Designing a nanobody against a MarR family regulator

The target is a MarR family DNA-binding transcriptional regulator from Corynebacterium spheniscorum.

Target sequence: MWCIVSENKDLPIVSSELRSVLRQGSYVMRLLDHGDSLLTTRNLATLNTLANRPLSVSWIARINGFTQAAASQLVNRLEADGLVMRRTDPQDRRGVLVEVTPKGHESRLIEAQRRNSALKEYLQDLNDEELHKLREALPLLNRVFSACIAEWTPPEMVPPAAPDNY

Starting nanobody, numbered sequentially along the chain: QVQLQESGGGLVQAGGSLRLSCAASGSIFSEYVYGWYRQAPGKQRELVAVINRRSAGYADSVKGRFTISRDNAKNTVYLQMDSLRPEDTAVYYCNAFLVTDNFPDYWGQGTQVTVSS

The predicted pose of the binder on its target:
Amino acid sequence: MWCIVSENKDLPIVSSELRSVLRQGSYVMRLLDHGDSLLTTRNLATLNTLANRPLSVSWIARINGFTQAAASQLVNRLEADGLVMRRTDPQDRRGVLVEVTPKGHESRLIEAQRRNSALKEYLQDLNDEELHKLREALPLLNRVFSACIAEWTPPEMVPPAAPDNY
Amino acid sequence: QVQLQESGGGLVQAGGSLRLSCAASGSIFSEYVYGWYRQAPGKQRELVAVINRRSAGYADSVKGRFTISRDNAKNTVYLQMDSLRPEDTAVYYCNAFLVTDNFPDYWGQGTQVTVSS
């Protein structure tokens, strides 16, 4: 008898199907970047990353998987649109932090709501039982994703705490 | 939801040791990154140490003196503080968080550490 519990036969199937669903989800998010959107997926992700704390361009790049140059260019565009602003790092006078403006907060929330409404139009084709099953499954997926994110976040990618006045 | 309860703070002489504990409830322990932060009067809250399933990291000011660890069976994170100095005096906070968009995080209420000269 093995020293470990035998693997559930559904685990390989669920793993494969979950990966497929995630690929399709990524594609759907890119389609929502069409001309009606005021914020691309990358811009929205950047504003969300900054929602609770200001960060340097280097941290924005690290967290989102951008090059330094790409993050700088994206921040410049967001600043030009009034969605973020730069300020001196209170912990390092030579350092610069990026923070979200009130307009930036409003824009990220409006775009999130627009994307939620777009998804709702397709979810409404589910009957009540199907929607209930989906609702029950989502916390399980969040558990799996959270564990993965936590395991793969190295200590050097942990940014400083938010300033007291943020 | 994650609930965090710190314990183990107190008054200690310089050069002494304390061990802080942070009990986590309300979720699977491995779902988050866990950290210790501290805030001295009139200063901003600063990161002290962080731990995930794979590794630990430390602020430069505490490297070699403090050790963060975790006990998965007890859903508890520890901060062993050795060679304490008066400048380590602060309220110490346990934190559970994810570095992702929306940046969810949860904080304990804090435990006071006072190091006398």
């Amino acid at each position: 008898m093995w020293c470990i519990v035998s693997e559930n036969k559904d685990l390989p199937i669920v793993s494969s199907e979950l990966r497929s669903v995630l690929r399709q989800g990524s594609y759907v998010m890119r389609l929502l970047d069409h001309g009606d959107s005021l914020l691309t997926t990358r811009n929205l992700a950047t504003l969300n990353t900054l929602a609770n704390r200001p960060l340097s361009v280097s941290w924005i790049a690290r967290i989102n998987g951008f090059t330094q140059a790409a993050a700088s260019q994206l921040v410049n565009r967001l600043e030009a649109d009034g969605l973020v602003m730069r300020r001196t790092d209170p912990q390092d006078r030579r350092g610069v932090l990026v923070e979200v403006t009130p307009k930036g907060h409003e824009s990220r929330l409006i775009e999130a709501q627009r994307r939620n409404s777009a998804l709702k139009e397709y979810l409404q084709d589910l009957n009540d039982e199907e929607l209930h099953k989906l609702r029950e499954a989502l916390p399980l997926l969040n558990r799996v994703f959270s564990a993965c994110i936590a395991e793969w976040t190295p200590p050097e990618m942990v940014p400083p705490a938010a300033p007291d006045n943020y | 939801q994650v609930q965090l309860q710190e314990s183990g703070g107190g008054l200690v002489q310089a050069g002494g040791s304390l061990r802080l504990s942070c009990a986590a409830s309300g979720s699977i322990f491995s779902e988050y990154v866990y950290g210790w932060y501290r805030q001295a009067p009139g200063k901003q809250r600063e990161l002290v140490a962080v731990i995930n399933r794979r590794s630990a990291g430390y602020a430069d000011s505490v490297k070699g003196r403090f050790t963060i660890s975790r006990d998965n069976a007890k859903n508890t994170v520890y901060l062993q503080m050795d060679s304490l100095r008066p400048e380590d005096t602060a309220v110490y906070y346990c934190n559970a968080f994810l570095v992702t968009d929306n940046f969810p995080d949860y904080w304990g209420q804090g435990t006071q550490v006072t190091v006398s000269s």

Every structure and every change in binding described here is computed, not measured.

Trial 1 mutates the binder from V to Y at position 33 and from V to H at position 99, yielding a design predicted to grip the target less firmly than the starting one. Originally, V33 in CDR1 rests on target A150, and V99 in CDR3 lies against target I63, T153 and P159. Larger, more polar rings may suit these mostly nonpolar spots poorly, but the mutant cannot be placed reliably, and neither mutation can be blamed alone. Both valines stay.

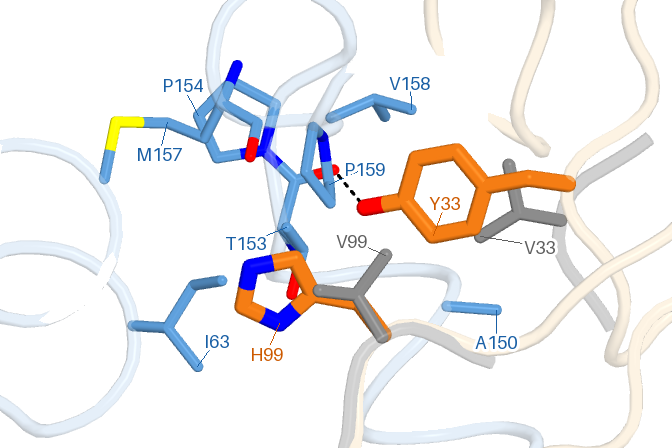
V33Y and V99H near target I63, A150, T153 and P159, with old side chains gray, new ones orange and target residues blue. Each close-up shows one of several predicted models, with close polar atoms joined by dashes; only those that persist from model to model count as bonds in the text.

Trial 2 combines I to T at position 28, Y to I at position 32 and F to I at position 97. Predicted binding is impaired. In the starting design, I28 leans on target R143, Y32 grazes target A150, and F97 sits against target V158. All three side chains shrink, which might cost packing, but there is no trustworthy model of the new contacts to check. The starting design remains the best so far.

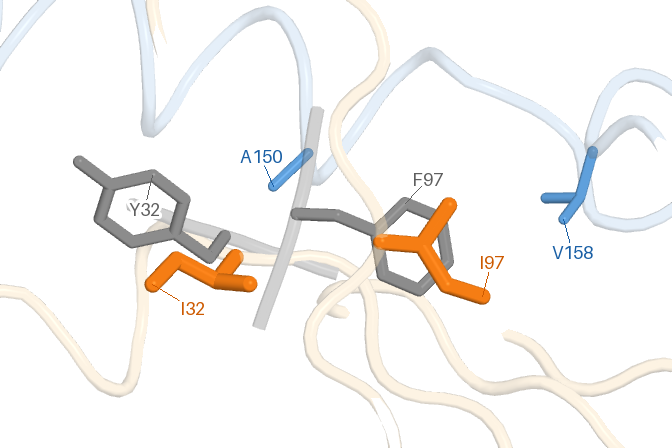
F97I and Y32I with target A150 and V158.

Trial 3 changes three neighbors in CDR3: N to T at position 102, F to L at position 103 and P to E at position 104. Computed binding rises. N102 offered a backbone hydrogen bond to target N52, whereas T102 both bonds to that residue and nestles against target N48 and A51. L103 trades the phenylalanine's packing on target R53 and P159 for contact with target T49 and backbone hydrogen bonds to target N52 and R53. E104 also bonds to target N52, where the proline had no stable contact.

Nearby, F97 gains target P159 and V99 gains target I149, while L98 loses its packing on target S146, I149 and A150. The loop seems to settle into a better hydrogen-bonded arrangement, though the credit belongs to the set. All three mutations carry forward.

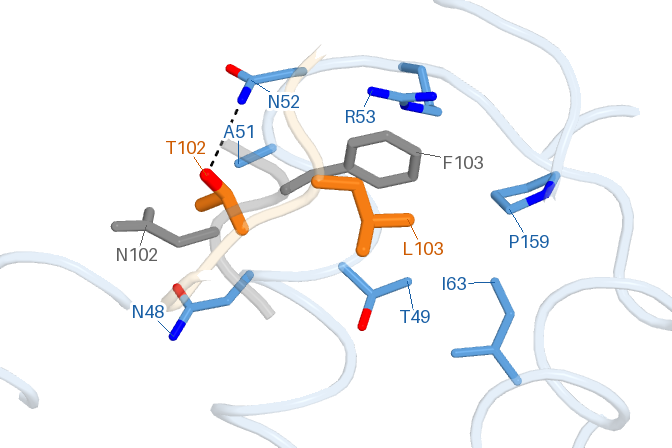
N102T and F103L among target N48, T49, A51, N52 and R53.

Trial 4 makes S to N at position 30 and F to L at position 97. Against the best design so far, predicted affinity increases. Position 30 only brushes target S146, A147 and A150 either way, and L97 touches target R53, V158 and P159 lightly, where F97 pressed on the last two. Framework R45 gains a hydrogen bond to the backbone of target A162, and L103 loses target T49. These contacts do not readily explain the gain. Both mutations are kept.

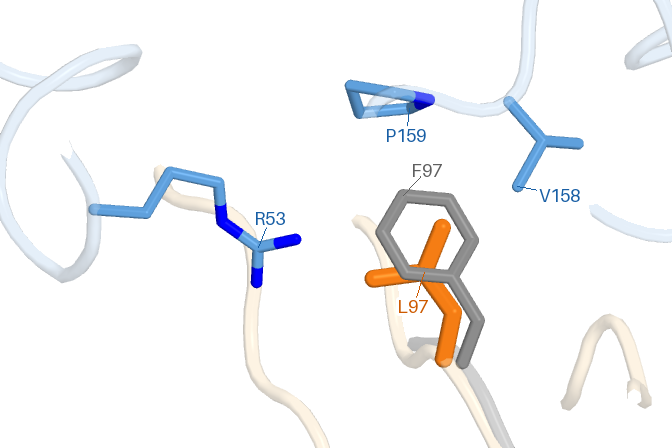
F97L beside target R53, V158 and P159.

In trial 5, N to I at binder position 52 with D to S at position 105 renders the binder far less potent in predicted binding. Binder N52, in CDR2, was hydrogen-bonded to the backbone of target E151 and T153, while D105 formed a salt bridge with target R53 and touched target A161. No dependable pose emerges for the mutant. Isoleucine's side chain cannot hydrogen-bond and serine has no charge, so losing either polar anchor could be responsible. The pair is dropped.

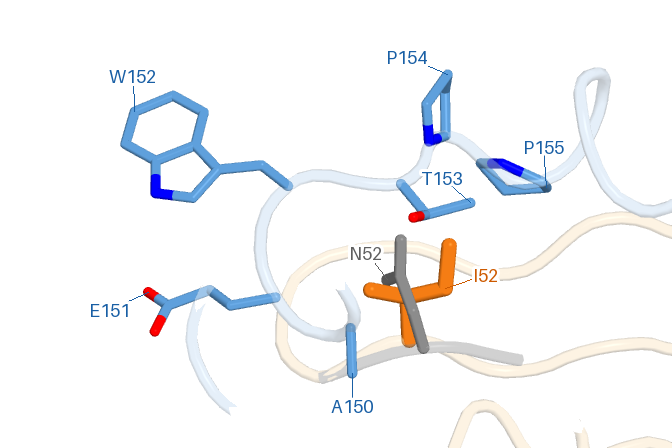
Binder N52I alongside target A150 through P155.

Trial 6, N to S at binder position 52, yields a binder expected to grip about as firmly as the best design so far. Serine keeps the backbone hydrogen bond to target T153 and loses the one to target E151, which now forms a salt bridge with binder R53. A small polar side chain appears sufficient here, but with no clear gain the asparagine stays.

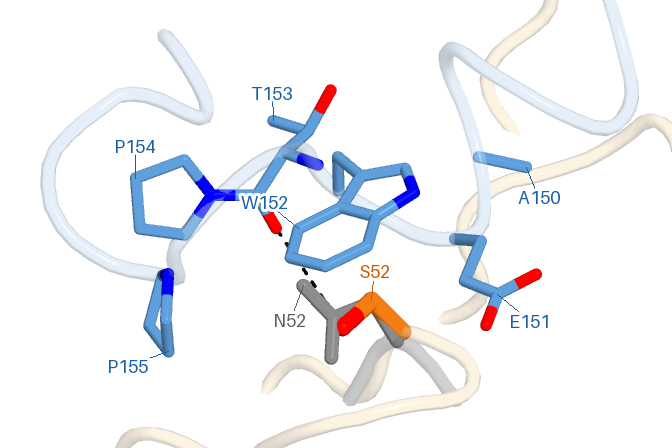
Binder N52S alongside target A150 through P155.

Trial 7 is V to I at position 33, and modelled binding is improved. Valine reached only target A150, while isoleucine also reaches target T153 and V158. One extra carbon plausibly fills a gap in this nonpolar patch. In the framework, Q44 picks up target P90 and R45 gives up its bond to target A162. I33 joins the best design so far.

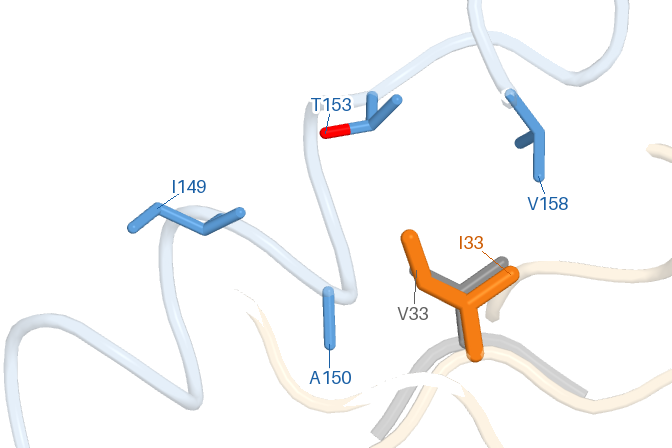
V33I with target I149, A150, T153 and V158.

Trial 8 makes Y to V at position 32 and I to Y at position 33. Predicted binding drops sharply. V32 loses a faint contact with target A150, while Y33 keeps all of isoleucine's partners and adds a hydrogen bond to target T153. However, binder N52 and R53 both lose contacts with target E151, and Q44 loses target P90, although R45 gains target D164. The bulky ring may displace neighboring CDR2, which would fit trial 1, but tyrosine is isolated in neither trial. Both mutations are discarded.

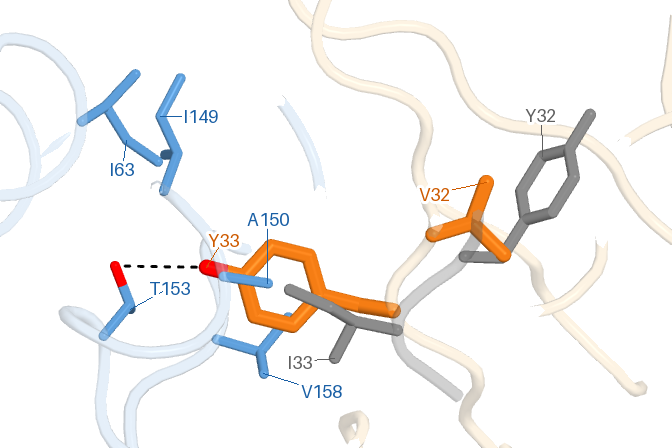
Y32V and I33Y near target A150, T153 and V158.

Following S to V at position 55 and A to Y at position 56 in trial 9, computed affinity decreases. Before and after, position 55 lies against target P155 and position 56 just skims it. The only contact lost is between Q44 and target P90, so the cause is unclear, though the added bulk in CDR2 finds no new partner. S55 and A56 stay.

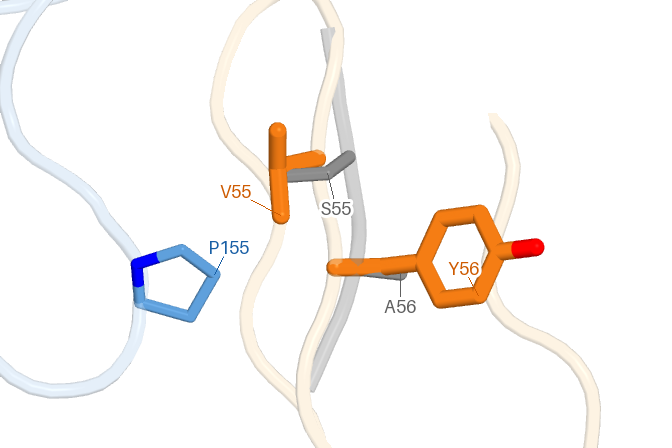
S55V and A56Y next to target P155.

In trial 10, E to N at position 31 is predicted to leave the binder neither noticeably more nor less potent. Glutamate lies against target R143 and S146, and asparagine keeps only S146, while binder R45 gains target D164. The negative charge seems dispensable despite the nearby arginine. The mutation is not adopted.

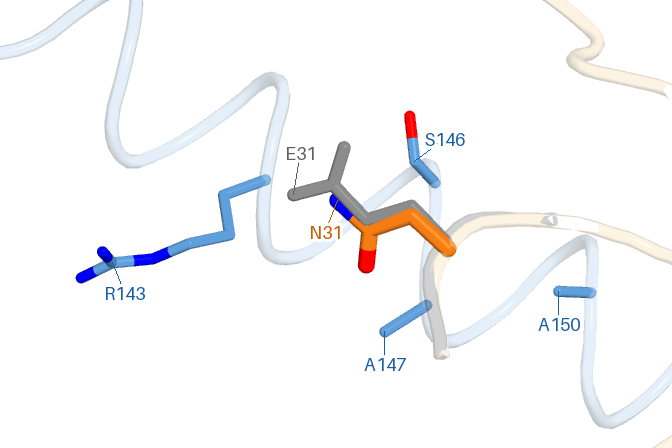
E31N facing target R143, S146, A147 and A150.

Trial 11, L to F at position 98, gives a binder modelled to hold on about as firmly as the best design so far. The ring turns a glancing touch on target S146 into real packing, but covering a small polar residue with a hydrophobic one probably earns little. L98 remains.

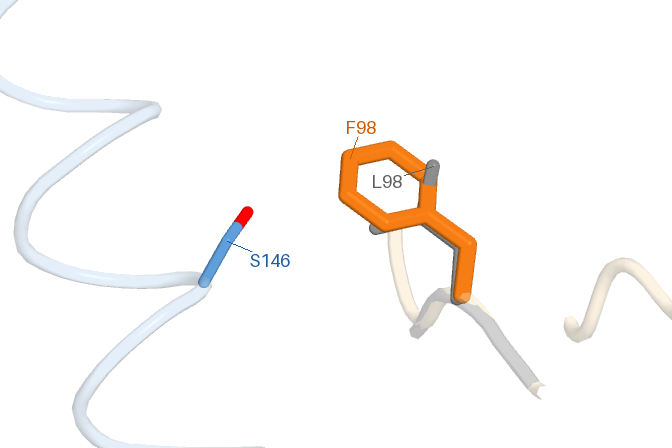
L98F beside target S146.

Under S to G at position 55 and G to S at position 57, in trial 12, predicted binding is preserved. G55 mostly lets go of target P155, while S57 settles against target P155 and E156. Binder N52 adds contact with target P155 and a hydrogen bond to the backbone of target A150. This looks like contact redistributed along CDR2, and the pair is not carried forward.

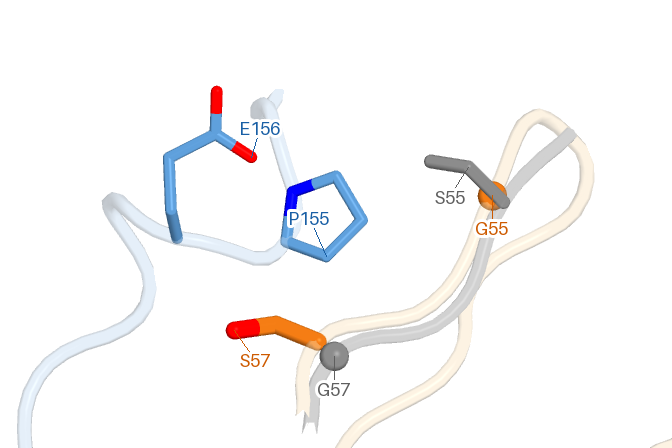
S55G and G57S with target P155 and E156.

Trial 13 makes E to N at position 104 and D to T at position 105, and computed binding drops steeply. N104 hydrogen-bonds to target N52, which E104 by now only grazes. T105 swaps the salt bridge with target R53 for a hydrogen bond and loses target A161. L103 also loses its backbone bond to target R53, and Q44 slips off target P90. Removing negative charge beside the arginine is a likely cause, consistent with trial 5, although D105 changes alongside another residue both times. Both acidic residues stay.

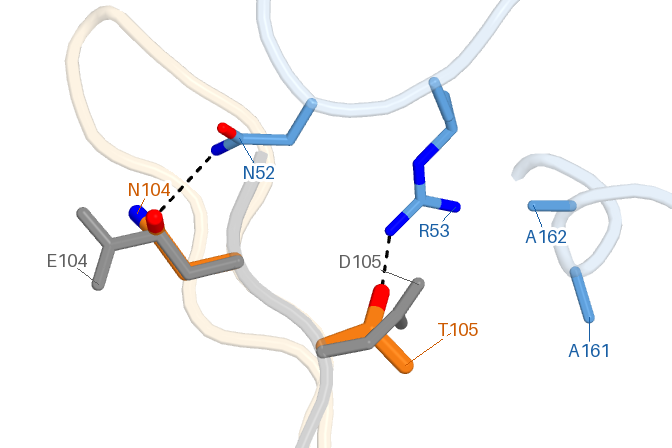
E104N and D105T near target N52, R53, A161 and A162.

Following E to I at position 31 in trial 14, predicted affinity is maintained. Isoleucine keeps target S146 and exchanges target R143 for A147. Acidic, neutral polar and hydrophobic side chains thus fare similarly, suggesting a tolerant position. E31 is retained.

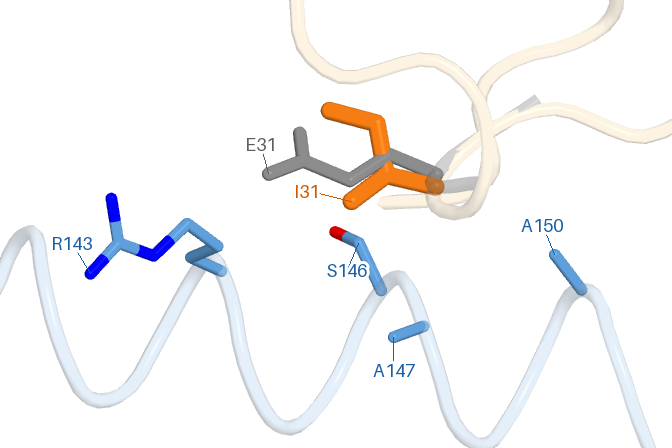
E31I facing target R143, S146, A147 and A150.

Trial 15, V to I at position 50, yields a binder whose predicted grip is essentially unchanged. Both side chains sit on target P155 and V158. Unlike at position 33, the extra carbon reaches no new residue, which may be why it adds nothing. V50 stays.

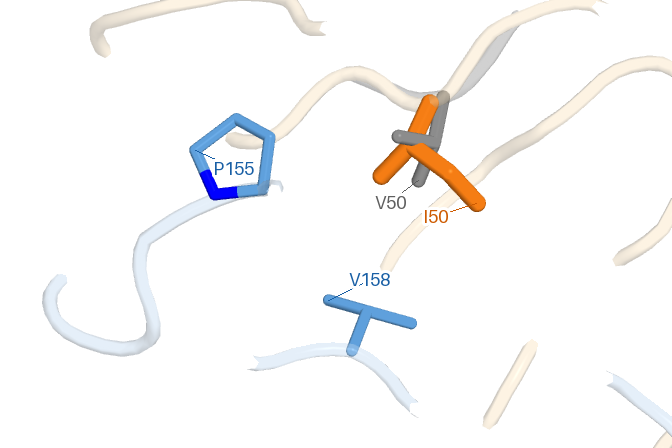
V50I against target P155 and V158.

Trial 16 combines S to G at position 55, A to T at position 56 and G to S at position 57. Modelled binding is preserved. The contacts shift as in trial 12, and T56, like alanine, hardly reaches target P155, so it appears to contribute little. None of these mutations is kept.

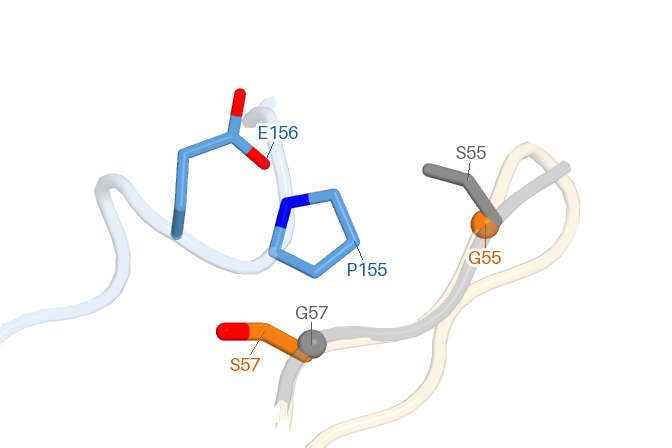
S55G and G57S from the triple mutant, with target P155 and E156.

The best design overall comes from trial 7 and carries S30N, V33I, F97L, N102T, F103L and P104E. It is predicted to bind far better than the start, with moderate confidence in its modelled interface.

Final sequence: QVQLQESGGGLVQAGGSLRLSCAASGSIFNEYIYGWYRQAPGKQRELVAVINRRSAGYADSVKGRFTISRDNAKNTVYLQMDSLRPEDTAVYYCNALLVTDTLEDYWGQGTQVTVSS

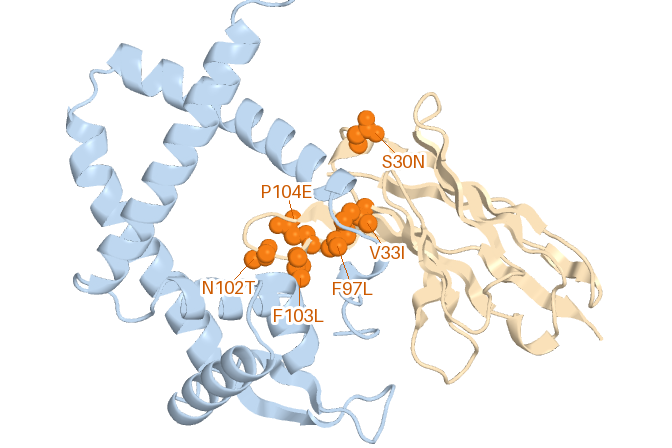
The final complex, with the target pale blue, the binder pale orange and side chains that differ from the start as orange spheres.

Against this target, the predictions favor a CDR3 fitted to target N48 through R53: T102 packed against the helix, L103 supplying packing and backbone hydrogen bonds, and acidic E104 and D105, the latter salt-bridged to target R53. Along target I149 through P159, they favor medium-sized aliphatic side chains at binder positions 33, 50, 97 and 99, with I33 the one gain traced to a single mutation. Binder position 52 suits a small hydrogen-bonding residue, N or S, that can reach the target backbone. Framework Y37, Q39, Q44, R45 and W107 extend the interface to target P90, Q91, A161 and D164, though no trial tests them.

Positions 31 and 98 tolerate the substitutions tried. The changes to avoid, each seen only in combination, are tyrosine at 33, histidine at 99, isoleucine at 52, bulkier residues at both 55 and 56, shrinking 28, 32 and 97 together, and removing the charge at 105.